Biochemist: The target is a VWA domain-containing protein from Fibrobacter, possibly just one domain of it. Its site is mostly helical, bordered by acidic loops. Our binder is a 64-residue minibinder.

Target: MKELYVIVDVSGSMYAMGKPLIVGNILQTLSACEKLADETDRITVEKIQWDGSANEFESLIEKCNEKKTLLLTDAYSLADSCCKSRVIKDFIENSKDSLYLVLCGGDAMDVSAYKFFSSLNVVLAEDVLKTVEILMSQQDCSTEEEGW

Starting binder: QSREDRIREVMEEFKENIEQNPGGNRSLARQFLFLLRRLRRKLRRVSPEAVDEFIEFLERVLRQ

Predicted structure:
């Protein structure tokens, strides 16, 4: 059984501009992945809420260190937290193999905000299923069709 | 719960979500269609009818 951690940013900016619909669609998509998998491909999605504060994110680092993790955010609270905490900044910069930022927001400022995370993989919400396949794959060089 | 029942449950949940916001869920429909096409052989061993019906529904949504 493979574990996928999903950190959901529930800070104030996440409730504006259609972002709740984007987050809801991502979570419905992940639920579909759990329900459609057979026993050999089964994943467990562990959802964790993050209030947007640096203090809470530092606590989440211990849970998610070296775990396959999606971070659902518009990146504003994350950028702020990286400015306030070297621990968070170092974690983000050193987690490119296990942490993907799923950008939740249609405003142009999201693109500018995530450039702070150039070492982190950033994906659009529409690519979340492809991202899960990559994260949960045993080898990135596989070009075979999914599942035997 | 059977795997066929799980597949139909996903389809019903998705249909309900689309009906609440048809314009906002085109990206979701596209993403699910991508998933089902990649998993087609595996899922069709369990329920070929449910999988084909769900793919057809998603294709109709994306044509509109």
């Amino acid at each position: 059984m493979k574990e996928l951690y999903v950190i959901v940013d529930v800070s104030g900016s996440m409730y504006a501009m259609g972002k709740p619909l984007i987050v809801g669609n991502i979570l419905q998509t992940l639920s579909a992945c759990e329900k459609l998998a057979d026993e050999t491909d089964r994943i467990t999605v562990e959802k964790i809420q993050w209030d947007g504060s640096a203090n809470e994110f530092e606590s989440l680092i211990e849970k998610c260190n070296e775990k396959k993790t999606l971070l659902l955010t518009d990146a504003y609270s994350l950028a702020d937290s990286c400015c306030k905490s070297r621990v968070i900044k170092d974690f983000i910069e050193n987690s490119k193999d296990s942490l993907y930022l799923v950008l939740c927001g249609g405003d142009a400022m999201d693109v500018s905000a995530y450039k702070f995370f150039s070492s982190l993989n950033v994906v659009l919400a529409e690519d979340v299923l492809k991202t899960v396949e990559i994260l949960m794959s045993q080898q990135d060089c596989s070009t075979e069709e999914e599942g035997w | 719960q059977s795997r066929e029942d799980r597949i139909r449950e996903v389809m019903e949940e998705f249909k309900e979500n689309i009906e609440q916001n048809p314009g906002g869920n085109r990206s979701l429909a596209r993403q699910f269609l991508f998933l089902l096409r990649r998993l087609r052989r595996k899922l069709r061993r369990v329920s070929p009818e449910a999988v084909d019906e769900f793919i057809e529904f998603l294709e109709r949504v994306l044509r509109q």

Structural biologist: All structures and binding effects here come from prediction, not laboratory measurement. Each round edits the binder that is the current lead, and only an improvement replaces it.

Biochemist: We begin with N17R+Q31Y. Asn17 hydrogen-bonds to target Gln28, while Gln31 contacts target Glu126, Val128 and Leu129. If built, would this variant bind better?

Structural biologist: Most likely, by prediction, so it becomes the current lead. Arg17 hydrogen-bonds to target Asn25 and Gln28. Tyr31 packs against target Asn25, Thr29, Val128 and Leu129 and bonds to the Ala125 backbone. Longer reach and a broader ring may both help.

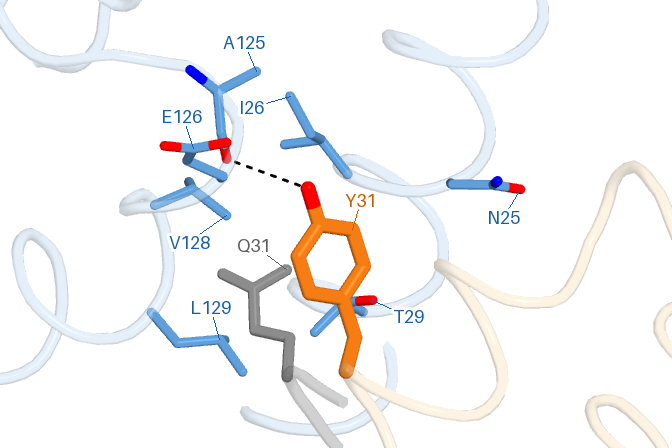
Q31Y, old side chain gray and new orange, with target Asn25, Thr29, Ala125 and Leu129 in blue. The close-ups each come from a single predicted structure, whose polar contacts are dashed; a bond that most other predictions lack is treated as absent in the text.

Biochemist: In R6S+R17L, Arg6 only grazes target Lys35 and Ala37, and Arg17 has those hydrogen bonds. Keep or toss?

Structural biologist: Toss; predicted binding worsens greatly, with no reliable pose. Leucine's side chain cannot hydrogen-bond, which may contribute.

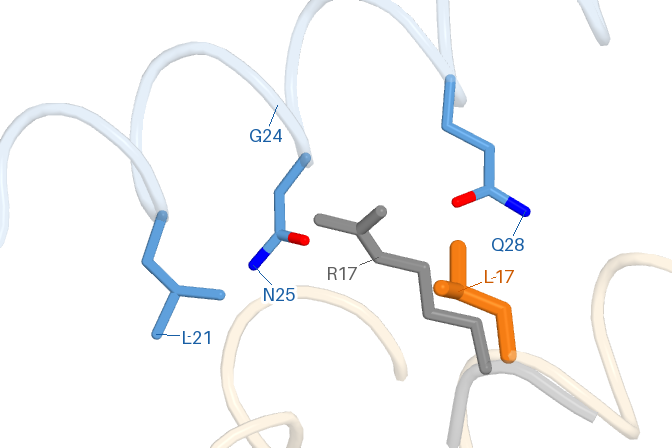
R17L, laid onto the earlier pose, near target Asn25 and Gln28.

Biochemist: Binder Asn25 hydrogen-bonds to target Asn25, and Arg38 forms a salt bridge with target Glu133. What happens to affinity with N25S+R38L?

Structural biologist: Predicted affinity falls, and the placement is uncertain. Serine may be too short, and leucine lacks the charge.

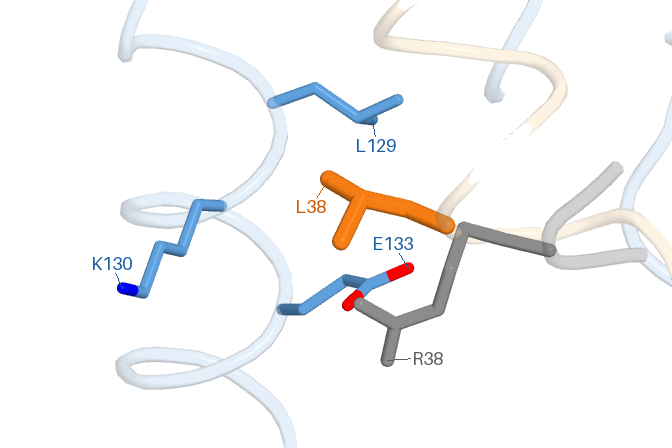
R38L near target Leu129, Lys130 and Glu133.

Biochemist: Leu39 just brushes target Leu36. Does L39N weaken binding?

Structural biologist: Yes, greatly, in the model, which finds no dependable pose. Leu39 may support the binder's own core, where polar asparagine would fit poorly.

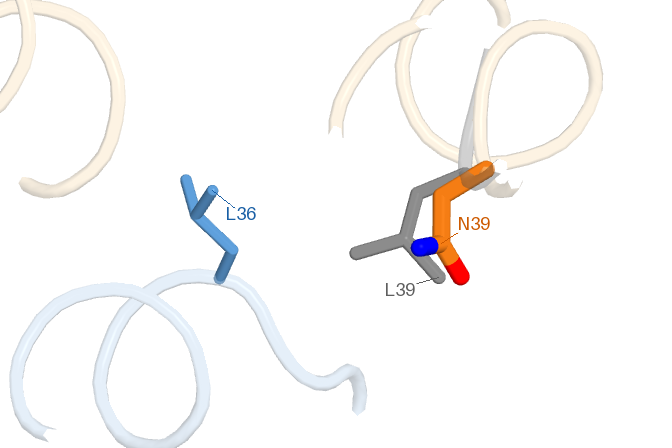
L39N, laid onto the earlier pose, beside target Leu36.

Biochemist: Arg6 still skims target Lys35 and Ala37. Would an R6K variant beat the current lead?

Structural biologist: The prediction says yes, and we carry it forward. Lys6 only skims target Lys35, so the contacts don't explain the gain.

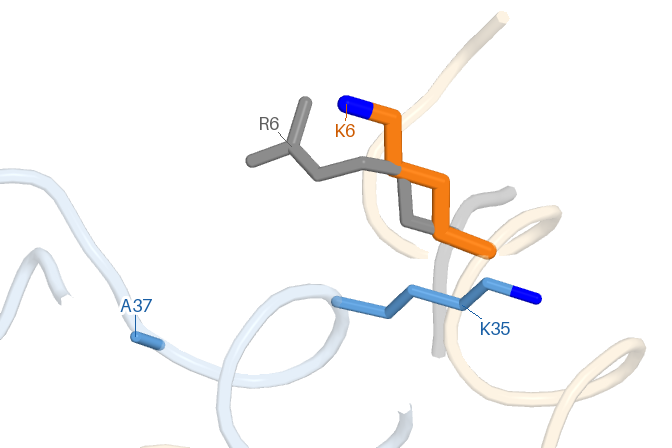
R6K near target Lys35 and Ala37.

Biochemist: Loop residue Asn21 has no steady target contact, and Leu28 rests on target Asn25 and Gln28. Keep or toss N21H+L28F?

Structural biologist: Toss; modelled binding worsens. His21 reaches target Leu21, but Phe28 keeps only Asn25, and Tyr31 loses target Ile26 and Thr29. The larger ring may displace its neighbors.

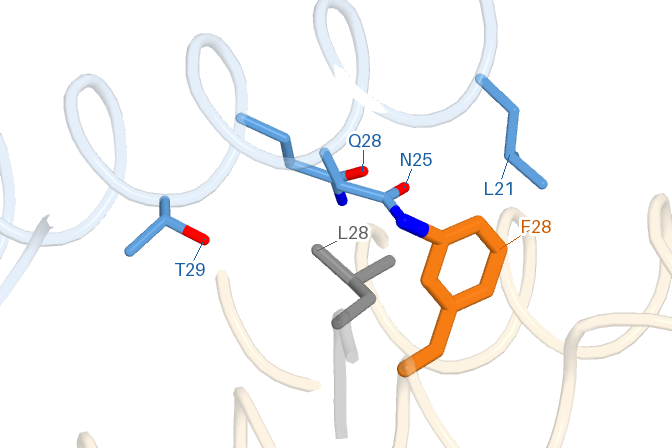
L28F among target Leu21, Asn25, Gln28 and Thr29.

Biochemist: Lys6 grazes target Lys35, and Phe34 lies against target Leu129. How does affinity respond to K6V+F34W?

Structural biologist: Computed affinity rises sharply, making this the current lead. Val6 packs on target Lys35, and Trp34 spans target Leu129, Glu133 and Trp148. Valine removes a positive charge beside a lysine, and tryptophan covers more surface; either could be responsible.

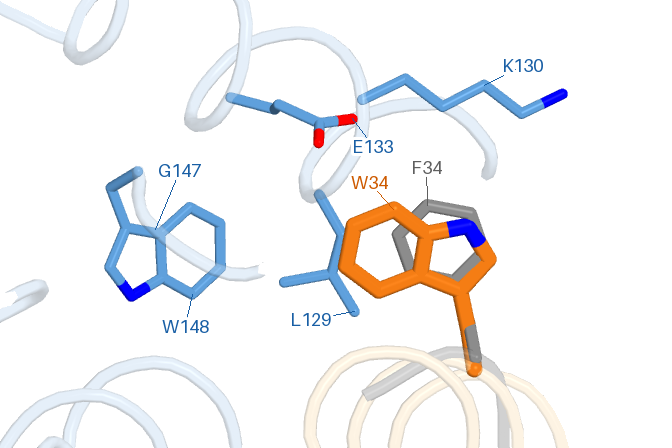
F34W with target Leu129, Glu133 and Trp148.

Biochemist: Gly24 makes glancing contact with target Leu21 and Asn25. Does G24T make a weaker binder?

Structural biologist: Yes, far weaker by prediction. Thr24 packs on target Leu21, while Lys42 loses its hydrogen bond to target Thr40. A branched side chain at the start of the second helix may strain the backbone or shift the binder.

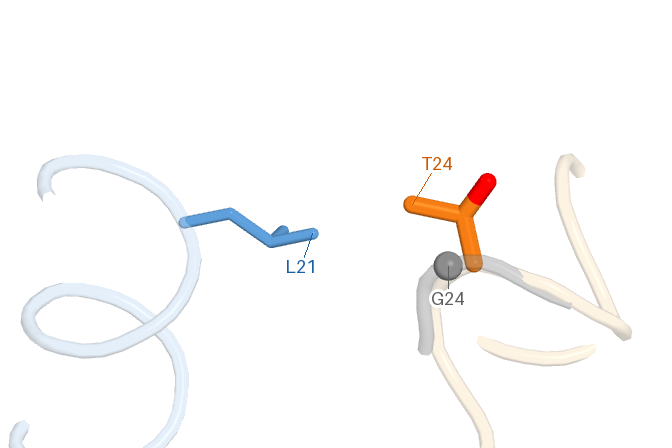
G24T beside target Leu21.

Biochemist: Take G24T+L28F, with Gly24 again near target Leu21 and Leu28 on target Asn25 and Gln28. Would that beat the current lead?

Structural biologist: Probably not; it is predicted to fall far short. Thr24 hardly meets target Leu21. Phe28 contacts target Asn25, Ile26 and Ala125, but Phe14 leaves target Gln28 and Ala32. G24T alone does badly, so the ring needn't be the cause.

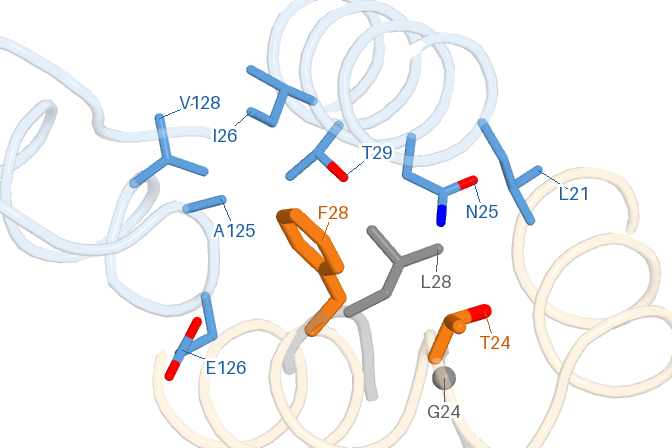
G24T+L28F, with the old binder laid onto the new pose, near target Leu21, Asn25, Ile26 and Ala125.

Biochemist: L28F+L39V changes that same Leu28, plus Leu39, which lightly touches target Leu36 and Asp41. Keep or toss?

Structural biologist: Toss; expected binding is much worse, without a trustworthy pose. Valine may underfill the binder's core, though Phe28 could also contribute.

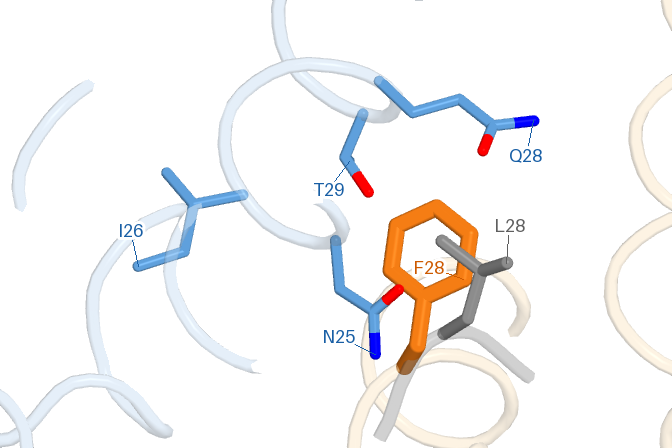
L28F, laid onto the earlier pose, near target Asn25 and Gln28.

Biochemist: Asp5 has no steady target partner, and Ser27 hydrogen-bonds to target Asn25. What does D5R+S27F do to affinity?

Structural biologist: It drops steeply in the model. Arg5 finds no steady partner either. Phe27 lies on target Glu126, while Tyr31 loses target Asn25 and Ile26. Bulk in place of a small hydroxyl may disturb that corner.

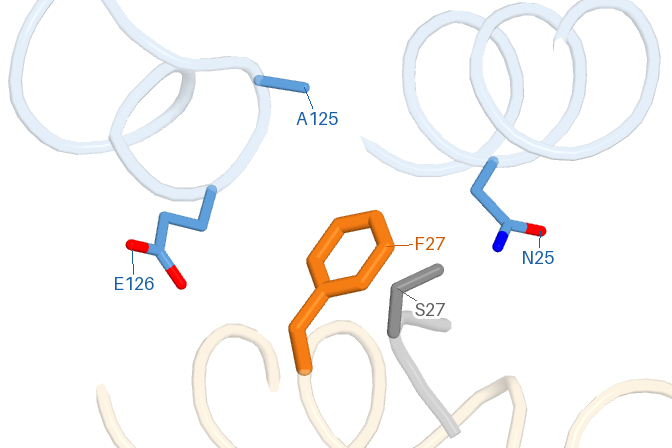
S27F near target Asn25, Ala125 and Glu126.

Biochemist: Phe32 packs against target Leu36. Lys42 forms salt bridges with target Asp38 and Asp41 and contacts Thr40 and Glu146. Does F32V+K42H weaken binding?

Structural biologist: Yes, severely, according to the prediction, and no pose is convincing. Valine offers less hydrophobic surface, and shorter, mostly neutral histidine is a poor partner for aspartates.

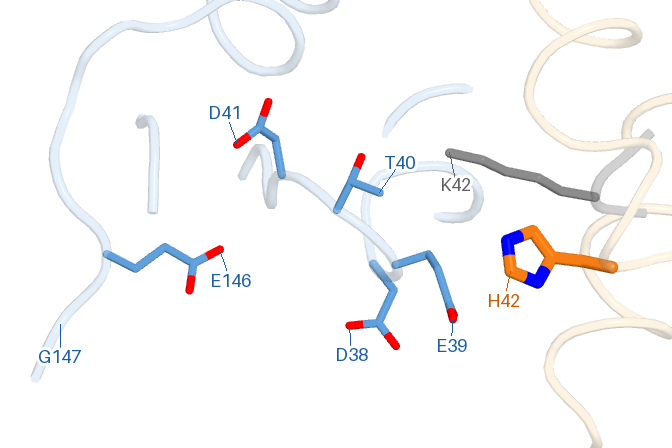
K42H among target Asp38, Thr40, Asp41 and Glu146.

Biochemist: Val6 sits on target Lys35, and Tyr31 bridges the target's Asn25 and Leu129 regions. Would V6K+Y31L bind better?

Structural biologist: Probably not; modelled binding is far weaker. Lys6 only grazes target Lys35. Leu31 retains just target Thr29 and Leu129, and Trp34 loses target Trp148. Leucine seems too small for the tyrosine's space, though both edits may matter.

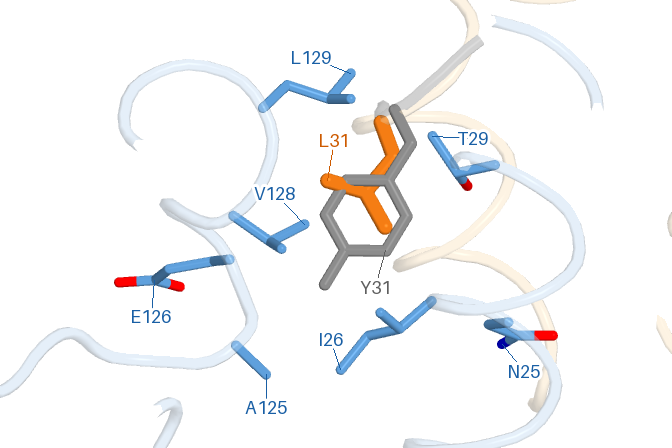
Y31L with target Asn25, Thr29, Ala125 and Leu129.

Biochemist: Arg17 bonds to target Asn25 and Gln28, and binder Asn25 also bonds to target Asn25. Keep or toss R17N+N25W?

Structural biologist: Toss; predicted binding deteriorates greatly, and the pose is unresolved. Shortening one partner and enlarging the other may break up this polar network.

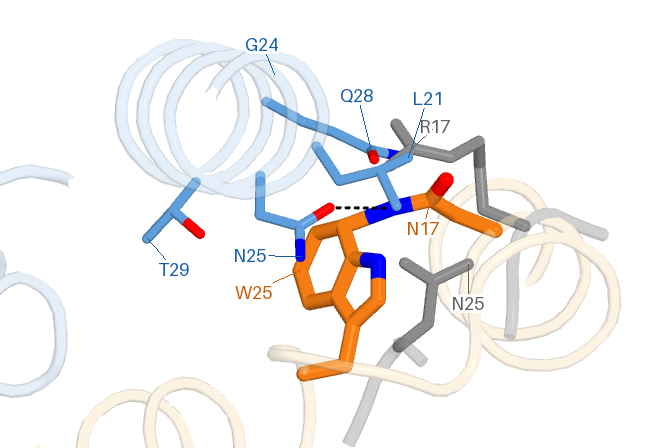
R17N+N25W near target Asn25 and Gln28.

Biochemist: R17N+Y31T alters that same arginine and the bridging tyrosine, which bonds to the target's Ala125 backbone. What happens to affinity?

Structural biologist: Computed affinity falls a long way. Asn17 bonds only to target Gln28, Thr31 packs only on target Leu129, and Glu13 loses its salt bridge to target Lys35. Both replacements probably lack reach.

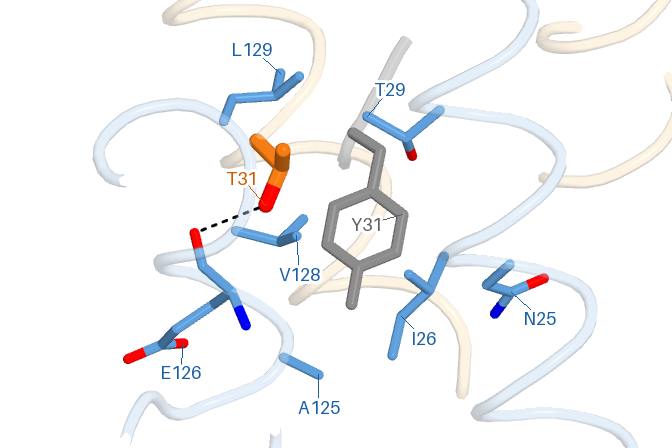
Y31T near target Asn25, Thr29, Ala125 and Leu129.

Biochemist: Leu28 covers target Asn25 and Gln28, and Lys42 pairs with target Asp38 and Asp41. Does L28A+K42V weaken the binder's hold?

Structural biologist: Yes, greatly, by prediction, with no credible placement. Alanine likely leaves a gap, and valine cannot form salt bridges.

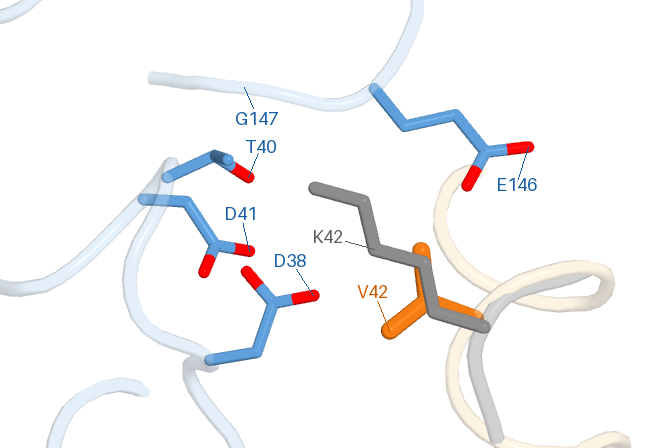
K42V, laid onto the earlier pose, near target Asp38, Thr40 and Asp41.

Biochemist: Which design is best overall?

Structural biologist: The one carrying R6V+N17R+Q31Y+F34W. It is predicted to bind far better than the start, with a confidently modelled interface.

Final binder: QSREDVIREVMEEFKERIEQNPGGNRSLARYFLWLLRRLRRKLRRVSPEAVDEFIEFLERVLRQ

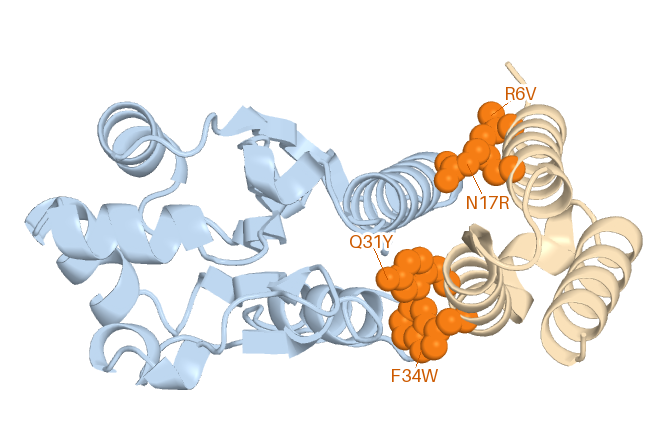
The final complex, target pale blue and binder pale orange, with side chains changed from the start as orange spheres.

Biochemist: So what does this target want from a binder?

Structural biologist: The predictions favor large aromatics, Tyr31 and Trp34, around target Leu129, and hydrophobic Val6, Ile7, Val10 and Phe32 along target Lys35 and Leu36. They favor hydrogen bonding to target Asn25 from binder Arg17, Asn25 and Ser27, with Leu28 packed alongside. Charges should be complementary: Glu13 for target Lys35, Arg38 for target Glu133, and Lys42 for the acidic loop.

They disfavor threonine at binder position 24 and asparagine at 39. Less certainly, since those edits come in pairs, they disfavor extra bulk at binder positions 25, 27 and 28, shorter side chains at 17, 28 and 31, and losing the positive charge at 38 or 42.